# Side-chain swaps in a minibinder against a thioesterase domain-containing protein

The target is a thioesterase domain-containing protein from Candidatus Marsarchaeota group 1.

Target sequence: MGFKLEKFGEGEVELSFSFSERIARRGGIVHGGVVMYSLDSAAGLAVMSLNEGVDQLTIELKVNFLEPLKHSPFKAKGRVLRMGSATAVAEGEVIDAKGTLCAKALGTWFLVKKGLQTPSSSFNK

Starting binder sequence: GKSLRERRFDALKKFFADYPGATFVEATEETEEGTDLILTADFPDGRLEIRFEADDDYDDNVEIIIYPAAPSYADFYRVLKRTVDILENQ

Predicted structure:
């Protein structure tokens, strides 16, 4: 499933997506896995926007499901709370078109540092 | 010369064509407002769809749809960042 990019950069990312039958479980409610995916994507890209390293890995993402996603379209918002030397912490939230807070997340990412994958040749020059 | 829409479309096609491992397709979609132009690029770490929407006036409306393969992929972020920079610098 795809996300429309609404906001991008400087430790903040907003993604939007609409209801469709493909993301709903029986009963017409959006799958919790889709909600988690939107949160991991928004918060993870927010972290990457401030990450000076070469990559990152999600260590944990805790999600509280607060309300069903009722009013399409939905926004997944990610915001960096802290960039450490080895890890970053970011929060996420999903809000429906009526402004209802549907889910809240807190996550931690491991930051893969520059030069950990190969030695820098600048030392030898 | 070229409109903003054409400059953006052409610049992104060149970027995607030159990016190692990327493939892309061009498409159109007819709407009540006119013909939307669509670039869809597949990368090892995800997919981007850039949609240049038709408007009754002229338009500079562009939507970016992301299909991240995994949120921790630095290469996908770099491609996305470059795409946004290209659009903003035309």
């Amino acid at each position: 499933m795809g996300f429309k990019l609404e906001k991008f950069g400087e430790g903040e990312v907003e993604l939007s997506f609409s209801f469709s039958e493909r993301i709903a479980r029986r009963g017409g409610i959006v799958h919790g896995g889709v909600v988690m995916y939107s949160l991991d994507s928004a918060a993870g890209l927010a972290v990457m926007s401030l990450n000076e390293g070469v990559d990152q890995l999600t260590i944990e993402l805790k999600v509280n499901f607060l309300e069903p996603l009722k009013h399409s379209p939905f926004k997944a918002k990610g915001r960096v709370l802290r960039m450490g030397s080895a890890t970053a912490v970011a929060e996420g939230e999903v809000i429906d078109a009526k402004g209802t807070l549907c889910a809240k997340a807190l996550g931690t990412w491991f930051l893969v540092k520059k030069g950990l994958q190969t030695p820098s040749s600048s030392f030898n020059k | 010369g070229k409109s903003l829409r054409e400059r953006r479309f052409d610049a992104l096609k060149k970027f995607f064509a030159d990016y190692p491992g990327a493939t892309f397709v061009e498409a159109t979609e007819e709407t009540e407002e006119g013909t939307d132009l669509i670039l869809t690029a597949d990368f090892p770490d995800g997919r981007l769809e850039i949609r240049f929407e038709a408007d009754d006036d002229y338009d500079d409306n562009v939507e970016i749809i992301i299909y991240p393969a995994a949120p921790s992929y630095a290469d996908f972020y770099r491609v996305l960042k470059r795409t946004v920079d290209i659009l903003e610098n035309q």

Every structure and every effect on binding described here is a computed prediction, with nothing measured.

## Trial 1

With leucine in place of the binder's Ile66 and asparagine in place of Tyr73, is the predicted effect on affinity positive, negative or null? Positive.

Position 66, on the binder's fourth strand, keeps its backbone hydrogen bond and packing with target Phe3, but trades target Leu15 for Leu5. Leucine branches farther from the backbone than isoleucine, which may suit this hydrophobic patch. Loop residue 73 gives up only a glancing contact with target Asp55. On the binder's second helix, Arg78 and Lys81 gain contacts with target Met48. Neither swap can be credited alone, and both pass into the parent, the best design so far.

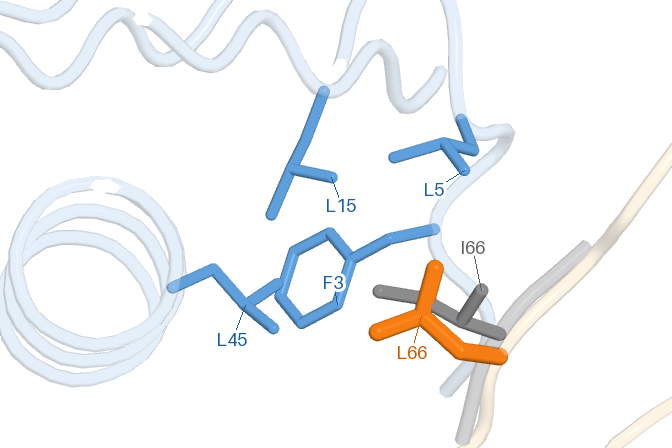
Leucine (orange) in place of Ile66 (gray), with target Phe3, Leu5, Leu15 and Leu45 in blue. Dashes in these pictures mark polar contacts in a single prediction; the description keeps to bonds found in a majority of the models.

## Trial 2

Would the binder be expected to bind better or worse with methionine in place of Glu63 and threonine in place of Asn73? Worse, apparently.

Glu63, on the fourth strand, forms a salt bridge with target Lys4. Methionine still lies against that lysine but has no charge to offer it, and binder Arg78 also loses its packing with target Met48. Since neither residue at 73 holds a steady contact, the missing charge pair is the likelier cause. The parent stays.

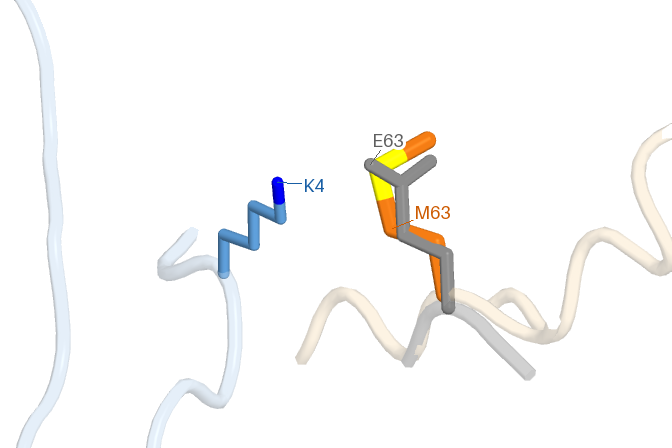
Methionine in place of Glu63, with target Lys4.

## Trial 3

Is glycine in place of Ala69, with isoleucine in place of Ala70, a gain, a loss or neutral for predicted binding? A loss.

In this binder loop, Ile70 makes a new contact with target Tyr37, which position 69 grazes as before. Elsewhere, however, binder Leu66, Tyr77 and Arg78 lose their respective contacts with target Phe3, Gly44 and Met48. A flexible glycine beside a bulky isoleucine may unsettle the neighboring strand and helix. Neither swap is kept.

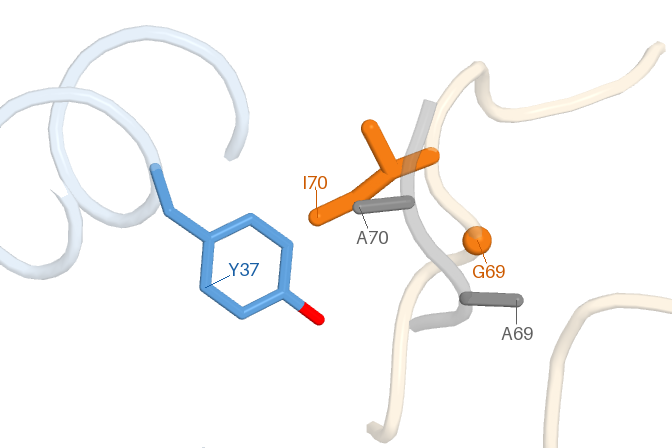
Isoleucine in place of Ala70 and glycine in place of Ala69, with target Tyr37.

## Trial 4

Should glutamate in place of Lys81, with isoleucine in place of Val84, be considered a downgrade from the parent? Yes, a large predicted downgrade.

Both positions lie on the second helix and still touch target Phe8. Lys81, though, also rests against target Met48 and hydrogen-bonds to the backbone of Met48 and Asn51. A negatively charged glutamate cannot donate such bonds, which probably explains much of the drop. Binder Ser72 gains hydrogen bonds and Arg78 switches backbone partners, but these do not compensate, and the parent stands.

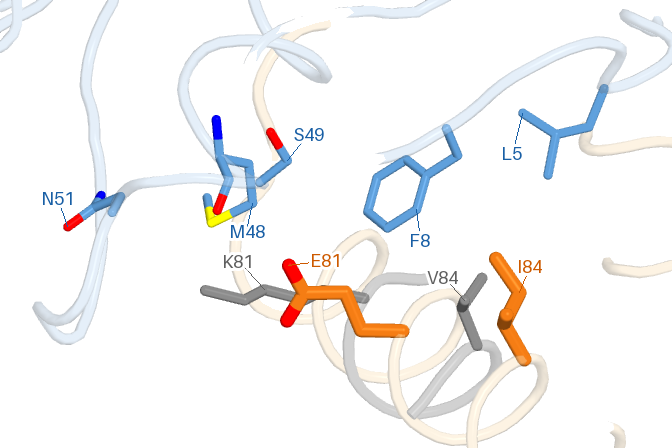
Glutamate in place of Lys81 and isoleucine in place of Val84, with target Phe8, Met48 and Asn51.

## Trial 5

Which is predicted to bind more tightly, the parent or a variant with phenylalanine in place of Leu66 and alanine in place of Leu80? The parent, by a wide margin.

Phe66 preserves the backbone bond to target Phe3, but its packing moves from target Phe3 and Leu5 to Leu15 and Leu45. On the second helix, Leu80 nestles against target Leu5 and Leu45, whereas the short alanine only brushes Leu45. Binder Arg78 and Lys81 each lose a contact with target Met48. Thinner hydrophobic packing is a plausible cause, though the two swaps cannot be separated here.

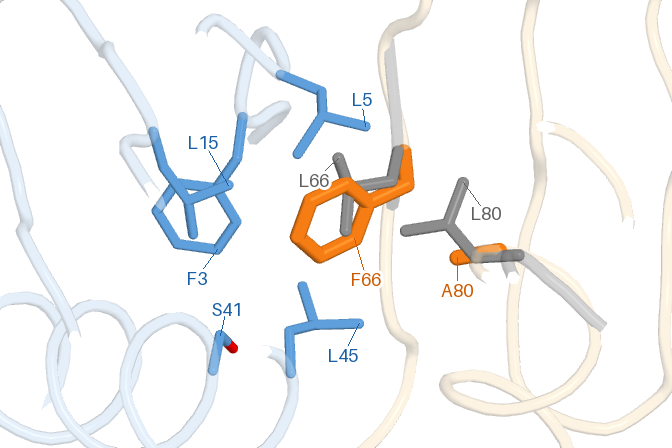
Phenylalanine in place of Leu66 and alanine in place of Leu80, with target Phe3, Leu5, Leu15 and Leu45.

## Trial 6

Would threonine in place of Leu66 and histidine in place of Asp75 hurt how this binder sticks to the target? Yes, they are predicted to hurt badly.

The smaller, polar threonine retains the backbone bond but loses the packing against target Phe3 and Leu5, and binder Lys81 loses its hydrogen bonds too. Histidine, on the second helix, removes a negative charge close to target Asp55. That might be a relief, but any benefit seems swamped by the losses. Both swaps are dropped.

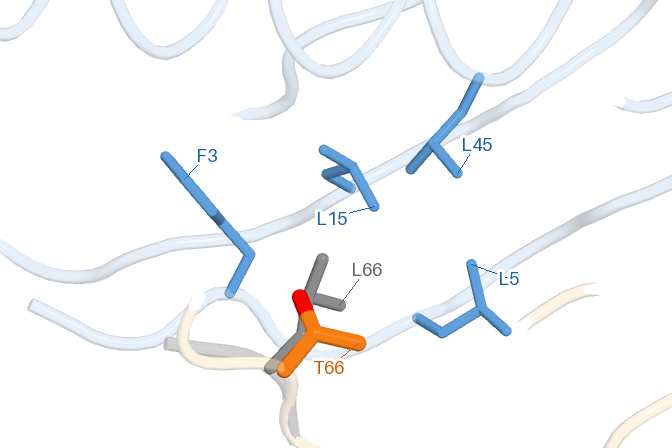
Threonine in place of Leu66, with target Phe3, Leu5, Leu15 and Leu45.

## Trial 7

Is the computed effect on affinity of lysine in place of Asn61 and glutamine in place of Arg82 positive, negative or null? Positive.

Neither loop position 61 nor helix position 82 has a steady target contact, before or after. The difference appears at binder Ser72, which now hydrogen-bonds to target Asp40 and Thr58 and also engages Asp40 through its backbone. These bonds may account for the gain, though the contacts do not show how the swaps bring them about. This variant becomes the parent.

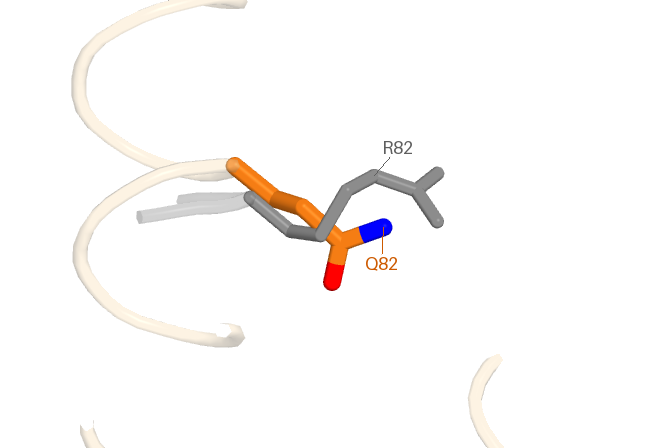
Glutamine in place of Arg82, with no target residue near enough to draw.

## Trial 8

Should we expect better or worse binding with serine in place of Ile65 and phenylalanine in place of Leu66? Neither; the prediction is about the same.

Ser65 gives up packing against target Gly2 and only skims Phe3 and Lys4. Phe66 reaches target Leu15 and Leu45 as well as Phe3 and Leu5, while binder Tyr67 and Pro68 lose some contacts, so gains and losses may cancel. Phenylalanine can evidently be tolerated here, which casts suspicion on Ala80 in trial 5. The parent is retained.

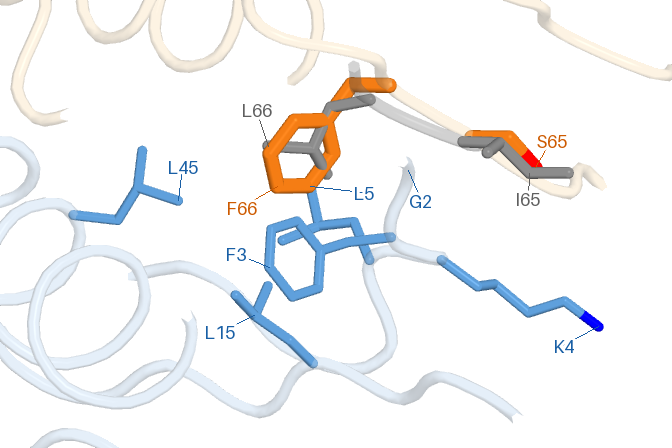
Phenylalanine in place of Leu66 and serine in place of Ile65, with target Gly2, Phe3, Leu5, Leu15 and Leu45.

## Trial 9

How would you label tyrosine in place of Leu66 with phenylalanine in place of Lys81: gain, loss or neutral? A heavy loss in predicted binding.

The binder adopts a different pose. Tyr66 leaves target Phe3 and Leu5 for Met36, Asp40 and Leu61, while Phe81 lies against target His31, Gly33 and Val34. Perhaps the tyrosine hydroxyl fits poorly in the original hydrophobic patch, and phenylalanine cannot replace the hydrogen bonds of Lys81. Either could dislodge the binder, and neither is kept.

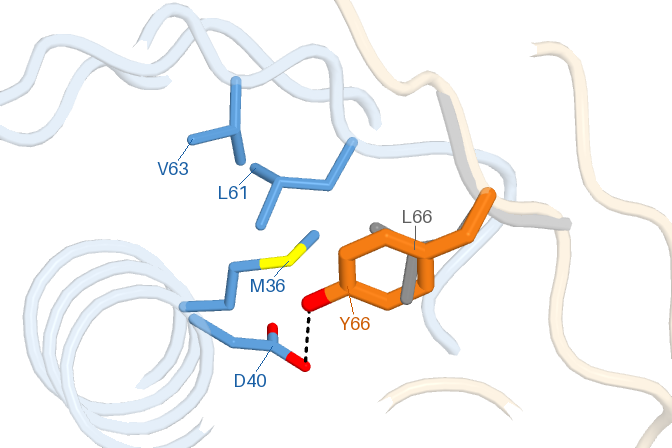
Tyrosine in place of Leu66, with the old binder laid onto the new pose beside target Met36, Asp40, Leu61 and Val63.

## Trial 10

Does serine in place of Val25, with glutamate in place of Lys81, count as a downgrade from the parent? Yes, a steep one in the prediction.

Val25, on the binder's first strand, has no lasting target contact, while Lys81 ties the second helix to the target backbone. The variant's placement is too uncertain to read new contacts. The echo of trial 4 points toward Glu81, although serine could also disturb the binder's own fold.

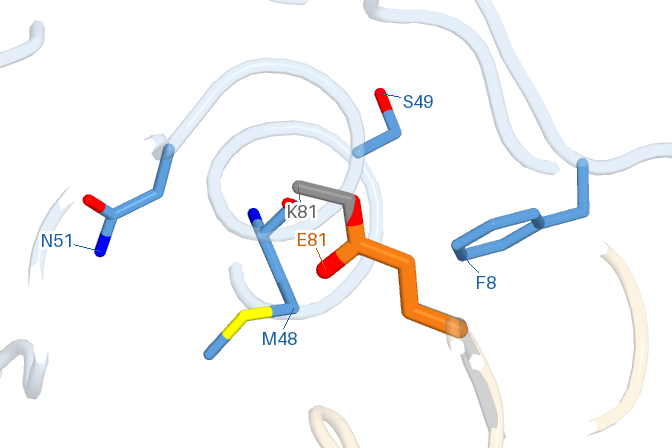
Glutamate in place of Lys81, laid onto the earlier design's pose beside target Phe8, Met48, Ser49 and Asn51.

## Trial 11

Put leucine in place of Ala69 and threonine in place of Tyr77: does the variant or the parent have the tighter modelled binding? The parent, by far.

Leu69 merely grazes target Tyr37, just as alanine does. On the second helix, Tyr77 spreads across target Gly44, Leu45 and Met48, and threonine no longer reaches Gly44. Binder Arg78, Leu80 and Lys81 also lose contacts. Glycine leaves room on a helix surface, and a broad ring filling that room may help seat the binder's whole helix.

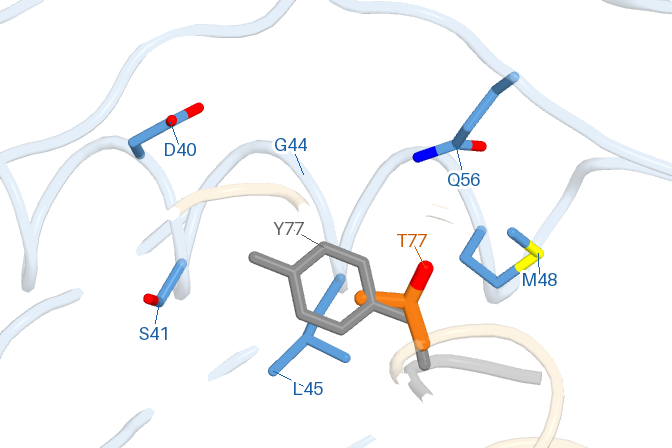
Threonine in place of Tyr77, with target Gly44, Leu45 and Met48.

## Trial 12

Would isoleucine in place of both Tyr67 and Lys81 weaken the binder's hold? Yes, it is predicted to weaken it greatly.

In the parent, Tyr67 on the fourth strand covers target Met1 and Gly2, and Lys81 bonds to the backbone of target Met48 and Asn51. Isoleucine offers neither a flat ring nor a side-chain hydrogen-bond donor. With no reliable pose for the variant, either swap could be responsible, and both are set aside.

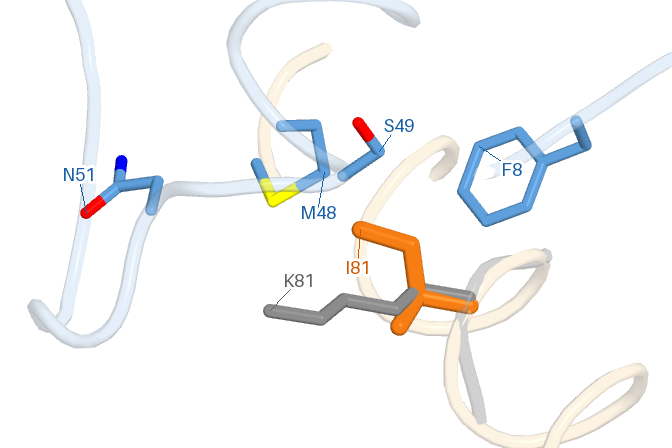
Isoleucine in place of Lys81, laid onto the earlier design's pose beside target Phe8, Met48, Ser49 and Asn51.

## Trial 13

With tryptophan in place of Ala70 and lysine in place of Ser72, is the expected change in affinity positive, negative or null? Strongly negative.

Trp70 turns a faint touch on target Tyr37 into real packing, but Lys72 loses all of serine's hydrogen bonds to target Asp40 and Thr58. You might expect lysine to pair with that aspartate, yet it finds no steady partner, perhaps because it is too long. Binder Pro71 also leaves target Tyr37, and Arg78 loses its bond to target Val54. The parent stays.

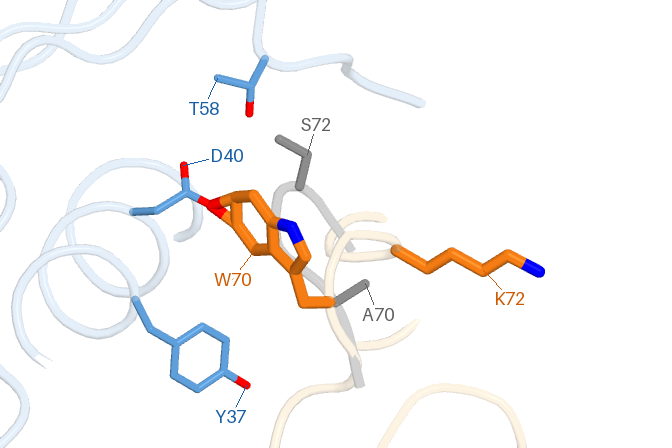
Lysine in place of Ser72 and tryptophan in place of Ala70, with the old binder laid onto the new pose beside target Tyr37, Asp40 and Thr58.

## Trial 14

Is predicted binding better or worse with valine in place of Ile65 and glycine in place of Pro68? Much worse.

Valine maintains the contact with target Gly2. Gly68 keeps a backbone hydrogen bond to target Tyr37 but loses proline's packing against target Phe3 and Tyr37. The pose shifts, and binder Leu66, Pro71 and Ser72 each lose a contact. Proline's ring probably supplies both surface and stiffness at the end of the strand. Neither swap is carried forward.

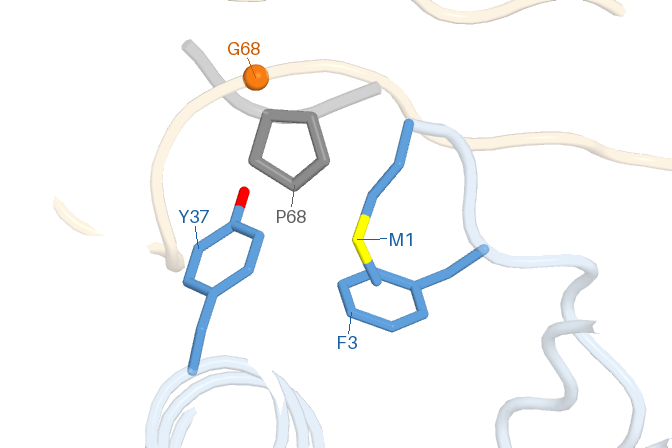
Glycine in place of Pro68, with target Met1, Phe3 and Tyr37.

## Trial 15

Is glutamine in place of Ile64, with tryptophan in place of Pro71, a gain, a loss or neutral? A large predicted loss.

In the parent, Ile64 on the fourth strand pairs its backbone with target Leu5 and packs against it, while loop residue Pro71 rests on target Tyr37. A polar amide may suit the first site poorly, and a bulky indole may crowd the second. The variant cannot be placed with confidence, so both ideas remain conjecture. The parent stands.

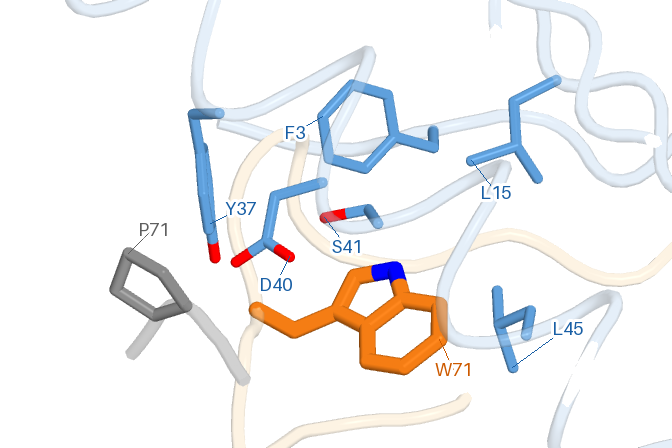
Tryptophan in place of Pro71, laid onto the earlier design's pose beside target Phe3, Tyr37, Asp40 and Ser41.

## Trial 16

Should leucine in place of Phe52, with glutamate in place of Asp85, be considered a downgrade? No, it is a predicted upgrade.

Position 52, on the binder's third strand, and position 85, on its second helix, have no steady target contact in either design. At the interface, binder Pro68 simply stops packing against target Phe3, so the contacts do not explain the gain. An adjustment within the binder's fold is possible. Both swaps join the parent.

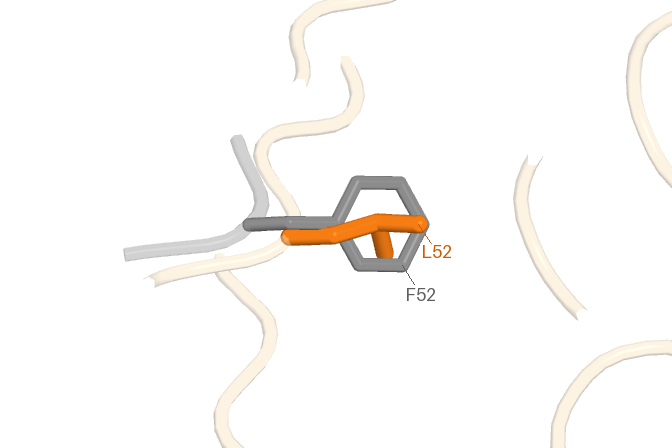
Leucine in place of Phe52, with no target residue near enough to draw.

## Trial 17

Which is expected to hold the target more tightly, the parent or a variant with isoleucine in place of Glu63 and serine in place of Tyr77? The parent, by a long way.

Ile63 forfeits the salt bridge and scarcely reaches target Lys4. Ser77 retains target Met48 but loses Gly44 and Leu45. New contacts elsewhere, including a hydrogen bond from binder Ser72 to target Trp109, do not make up the difference. Trials 2 and 11 suggest that both swaps may contribute.

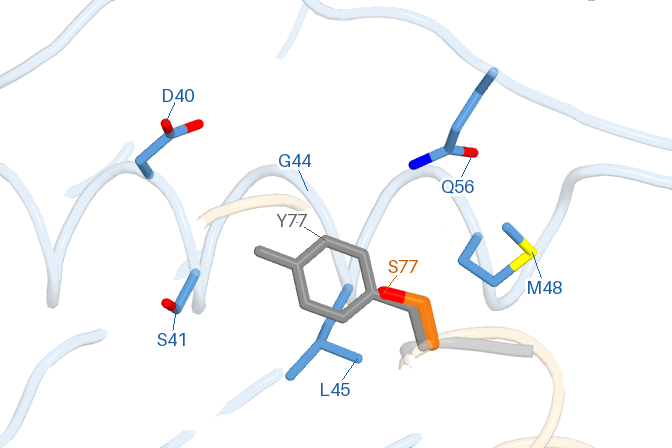
Serine in place of Tyr77, with target Gly44, Leu45 and Met48.

## What this target wants from a binder

The best design comes from trial 16 and carries Leu52, Lys61, Leu66, Asn73, Gln82 and Glu85. It is predicted to bind far better than the starting binder, and its interface is modelled with confidence.

Final binder sequence: GKSLRERRFDALKKFFADYPGATFVEATEETEEGTDLILTADFPDGRLEIRLEADDDYDDKVEIILYPAAPSNADFYRVLKQTVEILENQ

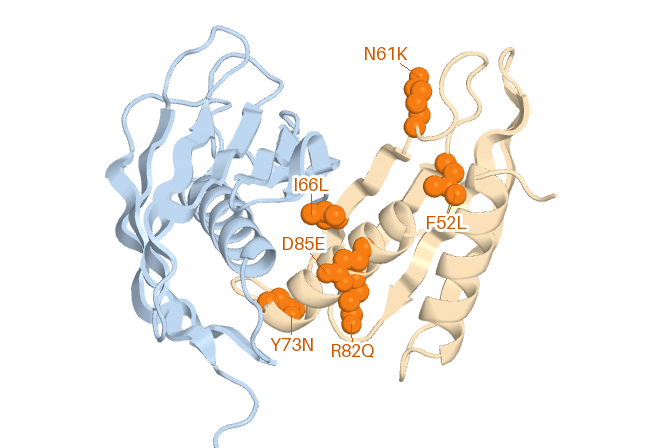
The final complex, with the target in pale blue, the binder in pale orange and side chains that differ from the start as orange spheres.

Because the swaps come in pairs, preferences at single positions are inferences. The predictions favor a binder strand whose Ile64 and Leu66 pair with the backbone of target Leu5 and Phe3. Position 66 calls for a sizable nonpolar side chain, leucine or possibly phenylalanine. On either side, a negative charge at 63 meets target Lys4, and proline at 68 lies against target Tyr37.

In the following loop, they favor Pro71 against that same tyrosine and a small hydrogen-bonding serine at 72 for target Asp40 and Thr58. On the second helix, they favor a broad aromatic at 77 over target Gly44, Leu45 and Met48, leucine at 80 against target Leu5 and Leu45, and lysine at 81 bonding to the target backbone.

Swaps away from the interface are worth exploring. The changes to avoid, on these predictions, are a hydroxyl-bearing side chain at 66, loss of the charge at 63, smaller residues at 68, 77 or 80, added bulk at 70 to 72, and an acidic or hydrophobic replacement for Lys81.